# Mutational analysis of an antibody Fv against a DUF4926 domain-containing protein

The starting design was an antibody Fv modelled against strands and loops of a DUF4926 domain-containing protein from a Marinimicrobia bacterium. All structures and changes in binding described here were computed, not measured.

Target sequence: MAKKTYISMNNVPIGTKMIIKETGKEVELIEIQNYPTSFIVKFDDGTQDSFLTHQVEILNWPDVSQ

Starting design: VH: QVQLQESGPGLVKPSETLSLTCTVSGYSISSDHAYNWIRQPFGKGLEWMGYIASSGRTSFNPSLKNRVTISRDTSKNQFSLKLSSVTAADTAVYYCARFDYNEINYYWGQGTTVTVSS VL: DIQMTQSPSSLSASVGDRVTITCRASQDISNRLNWYQQKPGKAPKLLIYYANNLQSGVPSRFSGSGSGTDYTFTISSLQPEDIATYFCQQTKSDPDTFGGGTKLEIK

The predicted pose of the binder on its target:
């Protein structure tokens, strides 16, 4: 879960940019799976992988209007 | 406190496999971060070869094609590089490094020179 | 791959001079750029991370700036101990790529 954020991880918009904490690499969210909540992400080279929500840091929320 | 030390043969014959090991002290390689191999031909720039992350996930520089394998032995807290079918162009100083994106702590080994020669 | 073009490849300056080195990325790297100092026979030493943040213990004469694709490393007043080769590194995406280096010498 993001620090002090009240937005549910199940509601992160598809296309949101994220940082993989262990490698520092930027990825793009393409799917959310559940039980447990997991992010399916796409790397710049088109490959995909799955990460638990605590394994990523969410960058610039695309729906934030402020 | 975190230290990385490369070890392995300094001389490798053409067409054989270069094999190096990095021993990590002061931190478990299965806890966090990415564990990288980087090389530098004498007098030239740095080339990232790949990493093995704390999760076991690997990524390799496509410029090295399928010649690179990176593996680990978590019981010895070591990670290793294999580079197959070497030529003289693979002569370089080889560094292992832990890149810590979240804490801005980048640790490099001292480097080990590998010469590819008959 | 994100290509890093570093310039100049070599530079000669006097003690006290302001020194500027640039790296240009082939695409946006969103400030995911490090600057390193490397002395002969030694591993690179991190000086600047995230384009403009000074690593702990690094003298304040070193600085970084830029955004997007264009980044600059500056030594505000060159000192004799600053003789080294300097490299940039992008860390946004695999493969990590480095600039070609700038060999800095004192006149």
């Amino acid at each position: 879960m993001a620090k002090k954020t009240y937005i549910s991880m199940n509601n992160v918009p598809i296309g949101t940019k994220m940082i993989i904490k262990e490698t520092g690499k930027e990825v793009e969210l393409i799917e959310i799976q559940n039980y447990p909540t997991s992010f399916i992400v796409k790397f710049d080279d088109g490959t995909q992988d799955s990460f638990l929500t605590h394994q990523v840091e969410i960058l610039n929320w695309p729906d934030v209007s402020q | 406190q975190v230290q990385l030390q490369e070890s392995g043969p300094g001389l490798v014959k053409p067409s054989e496999t270069l094999s190096l090991t990095c021993t990590v002290s002061g931190y478990s390689i299965s806890s966090d971060h990415a564990y990288n191999w980087i090389r530098q031909p004498f007098g030239k720039g740095l080339e990232w070869m790949g990493y093995i992350a704390s999760s076991g996930r690997t990524s390799f520089n496509p410029s090295l094609k399928n010649r690179v394998t990176i593996s680990r032995d978590t019981s010895k807290n070591q990670f290793s590089l294999k580079l197959s079918s070497v030529t003289a162009a693979d002569t370089a100083v080889y560094y292992c490094a832990r890149f810590d994106y979240n804490e801005i702590n980048y640790y490099w080994g001292q480097g080990t020179t590998v010469t590819v020669s008959s | 791959d994100i290509q890093m073009t570093q310039s100049p490849s070599s530079l000669s300056a006097s003690v006290g001079d302001r020194v500027t080195i640039t790296c240009r990325a082939s695409q946006d790297i969103s400030n995911r750029l490090n600057w390193y100092q490397q002395k002969p026979g030694k591993a690179p030493k991190l000086l600047i991370y995230y384009a403009n943040n000074l690593q702990s213990g690094v003298p304040s004469r070193f600085s970084g700036s830029g955004s997007g694709t264009d980044y600059t490393f500056t030594i505000s007043s060159l000192q004799p101990e600053d003789i080294a080769t300097y490299f940039c590194q992008q860390t946004k995406s695999d493969p990590d790529t480095f600039g070609g280096g700038t060999k800095l010498e004192i006149k």

The prefixes H: and L: mark the binder's heavy and light chains, each numbered sequentially; unprefixed residues belong to the target.

The heavy chain surrounded Glu22 with hydrogen bonds from H:Ala34, H:Ser54 and H:Ser55, while H:Arg57 paired with Asp49 and H:Tyr101 lay against Ile19 and Gly24. In CDR-L3, L:Asp94 and L:Asp96 formed salt bridges with Lys25, and L:Thr91, L:Lys92 and L:Ser93 hydrogen-bonded to Lys25, Glu26 and Asp44, respectively. Each variant was compared with its parent, the best design up to that point.

## 1. Variant at H:His33

Put simply, mutating H:histidine 33 to tyrosine left the binder predicted to stick about as tightly as before. The histidine had only grazed Glu22, and the variant could not be placed with confidence, so no new contact could be assigned. The parent was kept.

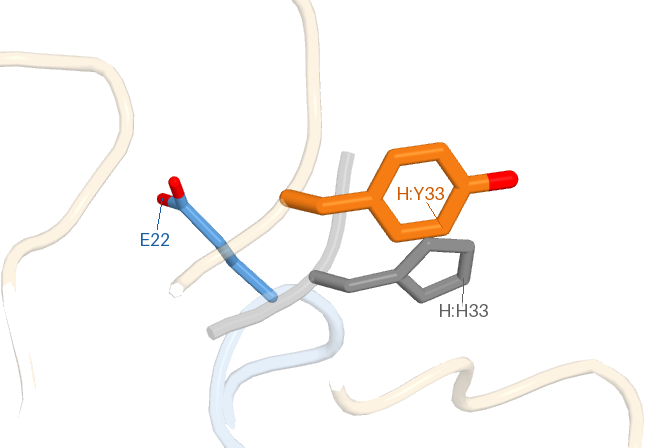
H:histidine 33 to tyrosine beside Glu22, with the old side chain gray, the new one orange and the target blue. Here and below, any dashes link polar atoms that lie close in one sampled model; only those that persist from model to model count as bonds in the text.

## 2. Variant at L:Tyr50

With L:tyrosine 50 mutated to arginine, the modelled complex stayed about as stable as before. The tyrosine had made no lasting target contact, and the arginine merely brushed Ile19 and Glu57, forming no salt bridge despite its complementary charge. The mutation was not retained here.

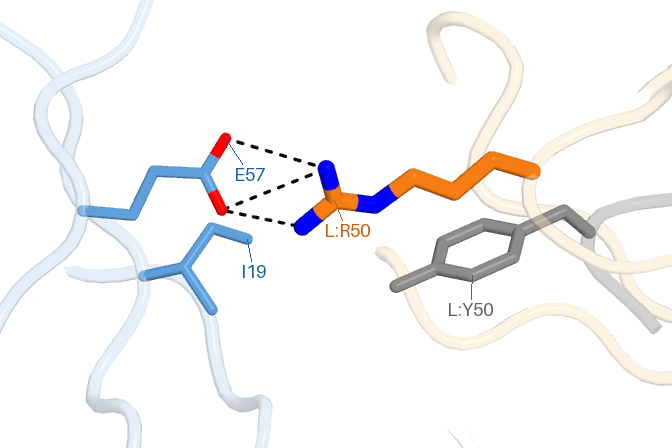
L:tyrosine 50 to arginine, with Ile19 and Glu57.

## 3. Variant in CDR-H1, CDR-H3 and CDR-L3

Combining H:histidine 33 to proline, H:asparagine 102 to proline, H:isoleucine 104 to arginine and L:serine 93 to tyrosine was expected to leave binding essentially unchanged. In a shifted pose, H:Pro33 rested against Glu22 and H:Arg104 gained a salt bridge with Glu57. However, L:Tyr93 lacked the serine's hydrogen bond to Asp44, and H:Ser55 released Glu22. Gains and losses may have cancelled, and the parent remained.

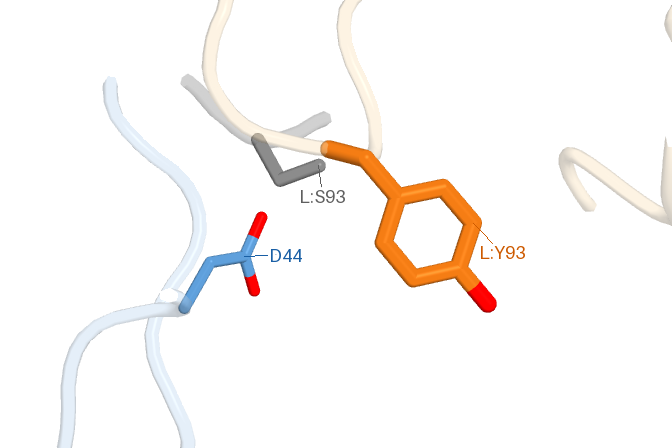
L:serine 93 to tyrosine near Asp44, with the old binder overlaid on the new pose.

## 4. Variant in CDR-H1, CDR-H2 and CDR-L2

Together, H:aspartate 32 to alanine, H:histidine 33 to tyrosine, H:threonine 58 to lysine and L:tyrosine 50 to arginine made the binder stick more tightly in the prediction. The contacts did not explain this: none of these positions did more than graze the target, before or after. Removing a negative charge near Glu22 may have helped, but no single mutation could be credited. This variant became the parent.

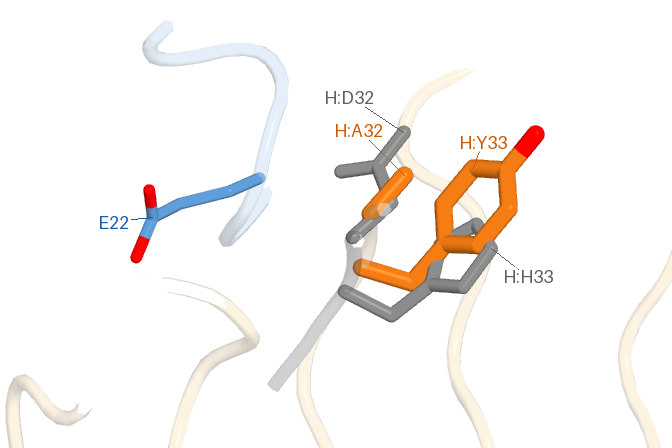
H:histidine 33 to tyrosine and H:aspartate 32 to alanine, with Glu22.

## 5. Variant in CDR-H2, CDR-H3, CDR-L1 and CDR-L3

Owing to H:tyrosine 51 to phenylalanine, H:tyrosine 101 to tryptophan, L:serine 30 to isoleucine and L:aspartate 96 to glutamate, the complex was predicted to weaken. H:Phe51 still met Thr23, H:Trp101 kept most of the tyrosine's packing, and L:Glu96 still paired with Lys25. Yet the backbone hydrogen bonds of L:Thr91 with Lys25 and L:Lys92 with Glu26 disappeared, suggesting that the combination unseated CDR-L3. It was set aside.

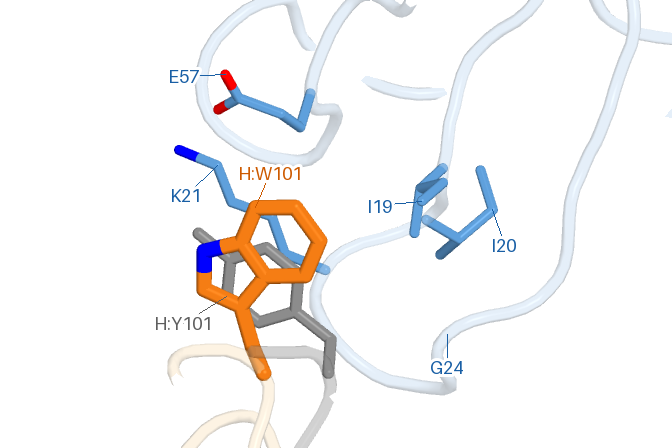
H:tyrosine 101 to tryptophan, with Ile19, Lys21, Gly24 and Glu57.

## 6. Variant at L:Ser93

Mutating L:serine 93 to arginine was expected to weaken binding. The serine had sat against Asp44 and hydrogen-bonded to it, whereas the variant had no reliable pose. An opposite charge was apparently no substitute for that close fit, and the serine stayed.

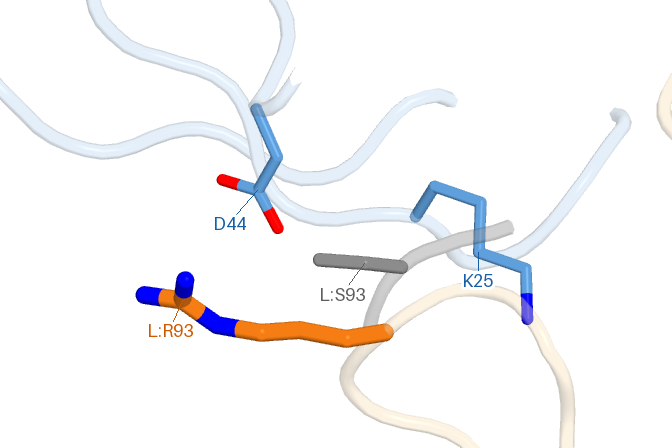
L:serine 93 to arginine, with Lys25 and Asp44.

## 7. Variant at L:Asp94

Put simply, mutating L:aspartate 94 to tyrosine loosened the binder's predicted hold. The aspartate had lain alongside Lys25 in a salt bridge, which a neutral aromatic ring cannot form. Losing that pairing was the likely cause, although the new geometry was uncertain. The parent was retained.

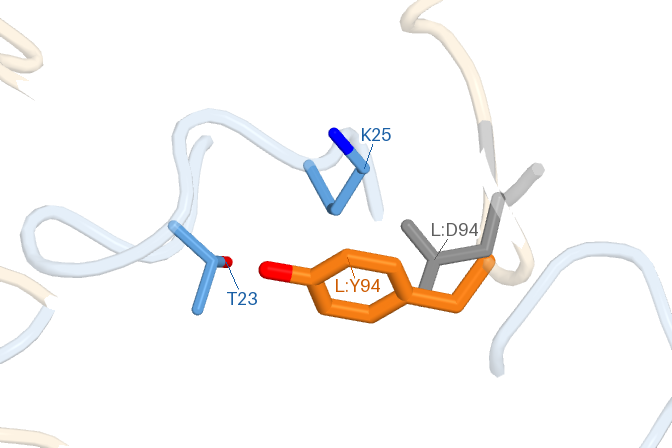
L:aspartate 94 to tyrosine, with Thr23 and Lys25.

## 8. Variant at H:Ser55

Owing to the mutation of H:serine 55 to leucine, the computed complex weakened. The serine had hydrogen-bonded to Glu22; leucine has no hydroxyl and would presumably put hydrophobic bulk beside the carboxylate. No dependable pose emerged to confirm this, and the mutation was dropped.

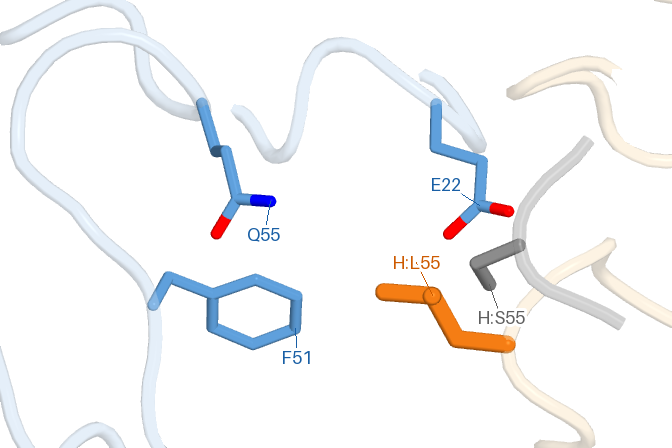
H:serine 55 to leucine, with Glu22, Phe51 and Gln55.

## 9. Variant in CDR-H3, CDR-L1 and CDR-L3

The combination of H:tyrosine 101 to glutamine, L:serine 30 to aspartate, L:lysine 92 to glutamate and L:serine 93 to lysine was expected to weaken binding greatly. In the parent, H:Tyr101 covered Ile19, Lys21, Gly24 and Glu57, while L:Lys92 contacted Glu26 and formed a salt bridge with Asp44. The variant could not be positioned reliably, but losing the ring and adding carboxylates near acidic target residues were both plausible costs. It was discarded.

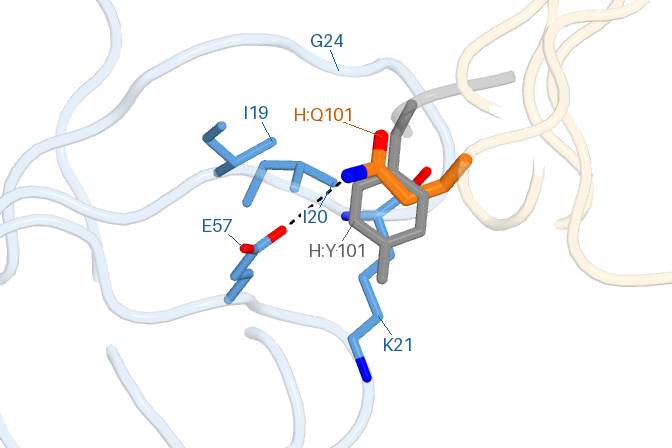
H:tyrosine 101 to glutamine, with Ile19, Lys21, Gly24 and Glu57.

## 10. Variant at L:Lys92

By itself, L:lysine 92 to aspartate was predicted to make the binder stick far less tightly. The lysine had engaged both Glu26 and Asp44, so reversing its charge probably exchanged attraction for repulsion, though the resulting pose was unresolved. This suggested that the similar reversal had contributed to the preceding result. The lysine was kept.

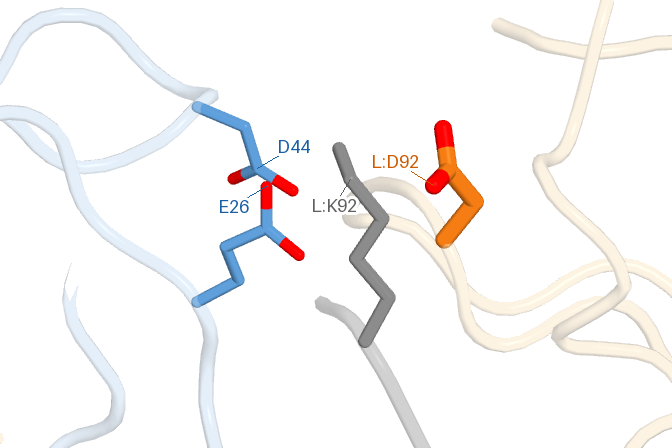
L:lysine 92 to aspartate, with Glu26 and Asp44.

## 11. Variant in CDR-H2, CDR-L2 and CDR-L3

Owing to H:arginine 57 to methionine, L:arginine 50 to asparagine, L:threonine 91 to tryptophan and L:serine 93 to lysine, the modelled complex weakened sharply. Methionine could not preserve the salt bridge from H:Arg57 to Asp49, and the CDR-L3 mutations may have disturbed hydrogen bonds to Lys25 and Asp44. No trustworthy structure resulted, and these effects could not be separated. The parent stood.

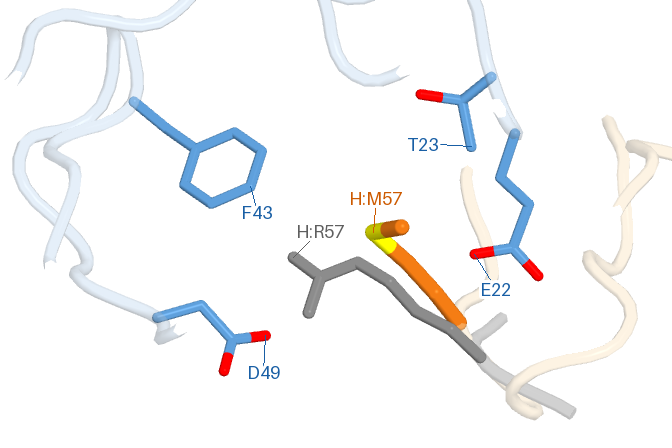
H:arginine 57 to methionine, with Glu22, Thr23, Phe43 and Asp49.

## 12. Variant at H:Ile29

Mutating H:isoleucine 29 to serine was expected to improve binding. Neither residue contacted the target consistently, but H:Ala32 now settled against Lys21 and Glu22, and H:Phe99 against Glu22. The effect therefore seemed indirect, perhaps because a smaller side chain let CDR-H1 rearrange toward the target. This variant became the parent.

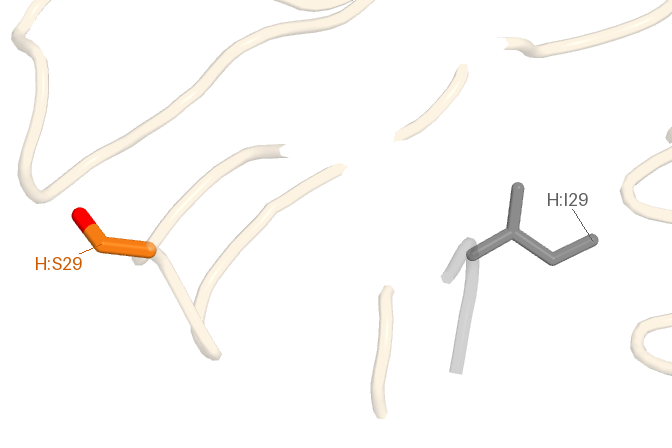
H:isoleucine 29 to serine, with the old binder overlaid on the new pose and no target residue near enough to draw.

## 13. Variant in the heavy-chain CDRs and CDR-L3

Taken together, H:alanine 34 to serine, H:alanine 53 to leucine, H:tyrosine 101 to tryptophan and L:lysine 92 to serine made the predicted attachment less tight. H:Ser34 kept the backbone bond to Glu22 and H:Leu53 reached Thr23, but H:Trp101 lacked the hydrogen bond that the tyrosine now made to Glu57. L:Ser92 lost Glu26 and held Asp44 by a hydrogen bond instead of a salt bridge. These losses may have outweighed the added packing and a new salt bridge from L:Arg32 to Glu26. Nothing was carried forward.

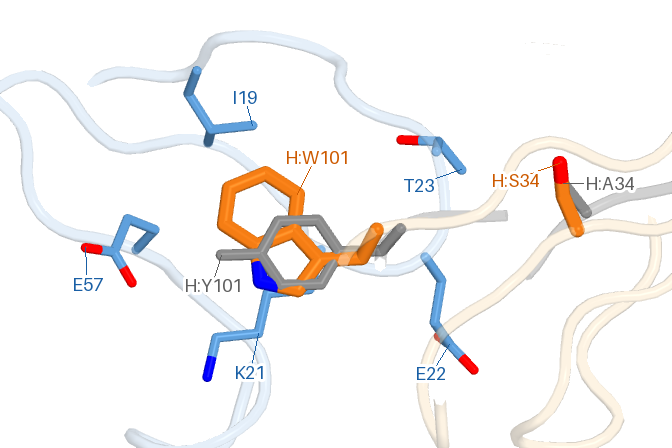
H:tyrosine 101 to tryptophan and H:alanine 34 to serine, with Ile19, Lys21, Glu22, Thr23 and Glu57.

## 14. Variant at L:Arg32

Owing to the mutation of L:arginine 32 to leucine, the complex was predicted to strengthen. Both residues leaned against Ile19, but an uncharged aliphatic side chain plausibly suited that hydrophobic partner better. In addition, L:Lys92 gained a salt bridge with Glu26, and H:Tyr101 gained packing against Glu57. The variant was adopted as the parent.

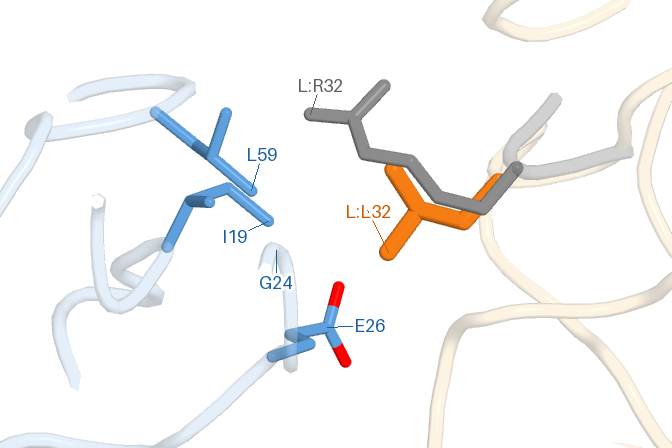
L:arginine 32 to leucine, with Ile19, Gly24, Glu26 and Leu59.

## 15. Variant in CDR-H2, CDR-H3 and CDR-L3

Introducing H:alanine 53 to glycine, H:serine 54 to lysine, H:tyrosine 101 to tryptophan and L:serine 93 to arginine was expected to weaken binding severely. H:Gly53 scarcely reached Glu22, H:Lys54 made only a backbone hydrogen bond to it, and H:Arg57 lost its salt bridge there. H:Trp101 again lacked the bond to Glu57, and L:Leu32 left Ile19. A new salt bridge between L:Arg93 and Asp44 apparently could not compensate, and the parent was kept.

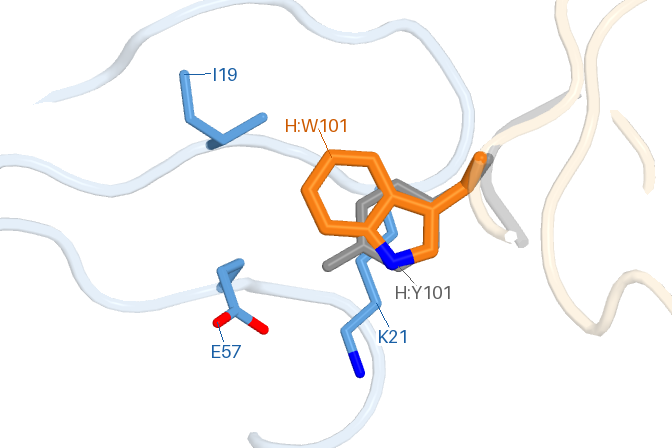
H:tyrosine 101 to tryptophan, with Ile19, Lys21 and Glu57.

## The final design and the target's preferences

Variant 14 was the best overall, with far better predicted binding than the start and an interface modelled with moderate confidence. Its accumulated substitutions were H:Ser29, H:Ala32, H:Tyr33, H:Lys58, L:Leu32 and L:Arg50, the last of which now formed a salt bridge with Glu57.

Final design: VH: QVQLQESGPGLVKPSETLSLTCTVSGYSSSSAYAYNWIRQPFGKGLEWMGYIASSGRKSFNPSLKNRVTISRDTSKNQFSLKLSSVTAADTAVYYCARFDYNEINYYWGQGTTVTVSS VL: DIQMTQSPSSLSASVGDRVTITCRASQDISNLLNWYQQKPGKAPKLLIYRANNLQSGVPSRFSGSGSGTDYTFTISSLQPEDIATYFCQQTKSDPDTFGGGTKLEIK

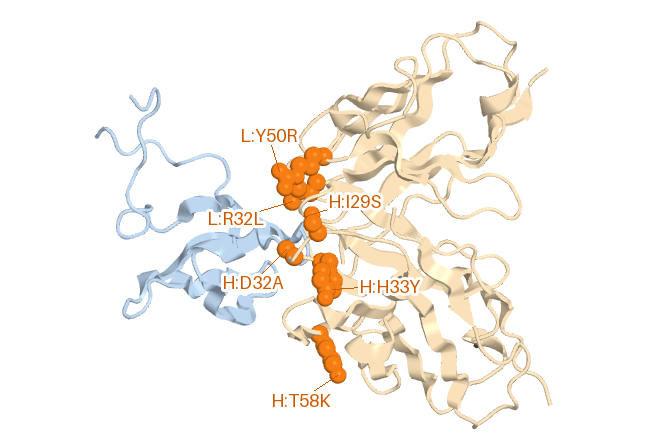
The final complex, with the target pale blue, the binder pale orange and side chains that differ from the start as orange spheres.

The predictions favored a binder that matched the target's charges locally: carboxylates at L:94 and L:96 for Lys25, lysine at L:92 between Glu26 and Asp44, and arginine at H:57 for Glu22 and Asp49. They also favored small hydrogen-bonding serines at H:54 and H:55 around Glu22 and at L:93 beside Asp44, leucine at L:32 against Ile19, and tyrosine at H:101, which offered both packing and a hydrogen bond to Glu57. Outside the interface, serine was preferred to isoleucine at H:29.

The predictions disfavored an acidic residue at L:92 most clearly, followed by tyrosine at L:94, leucine at H:55 and arginine at L:93. Replacing H:Ser54, H:Arg57, H:Tyr101 or L:Asp96 also accompanied weaker predicted binding, although each was tested only in combination. Overall, the predictions favored preserving the polar contacts around Glu22, Lys25 and Asp44 over filling those sites with larger side chains.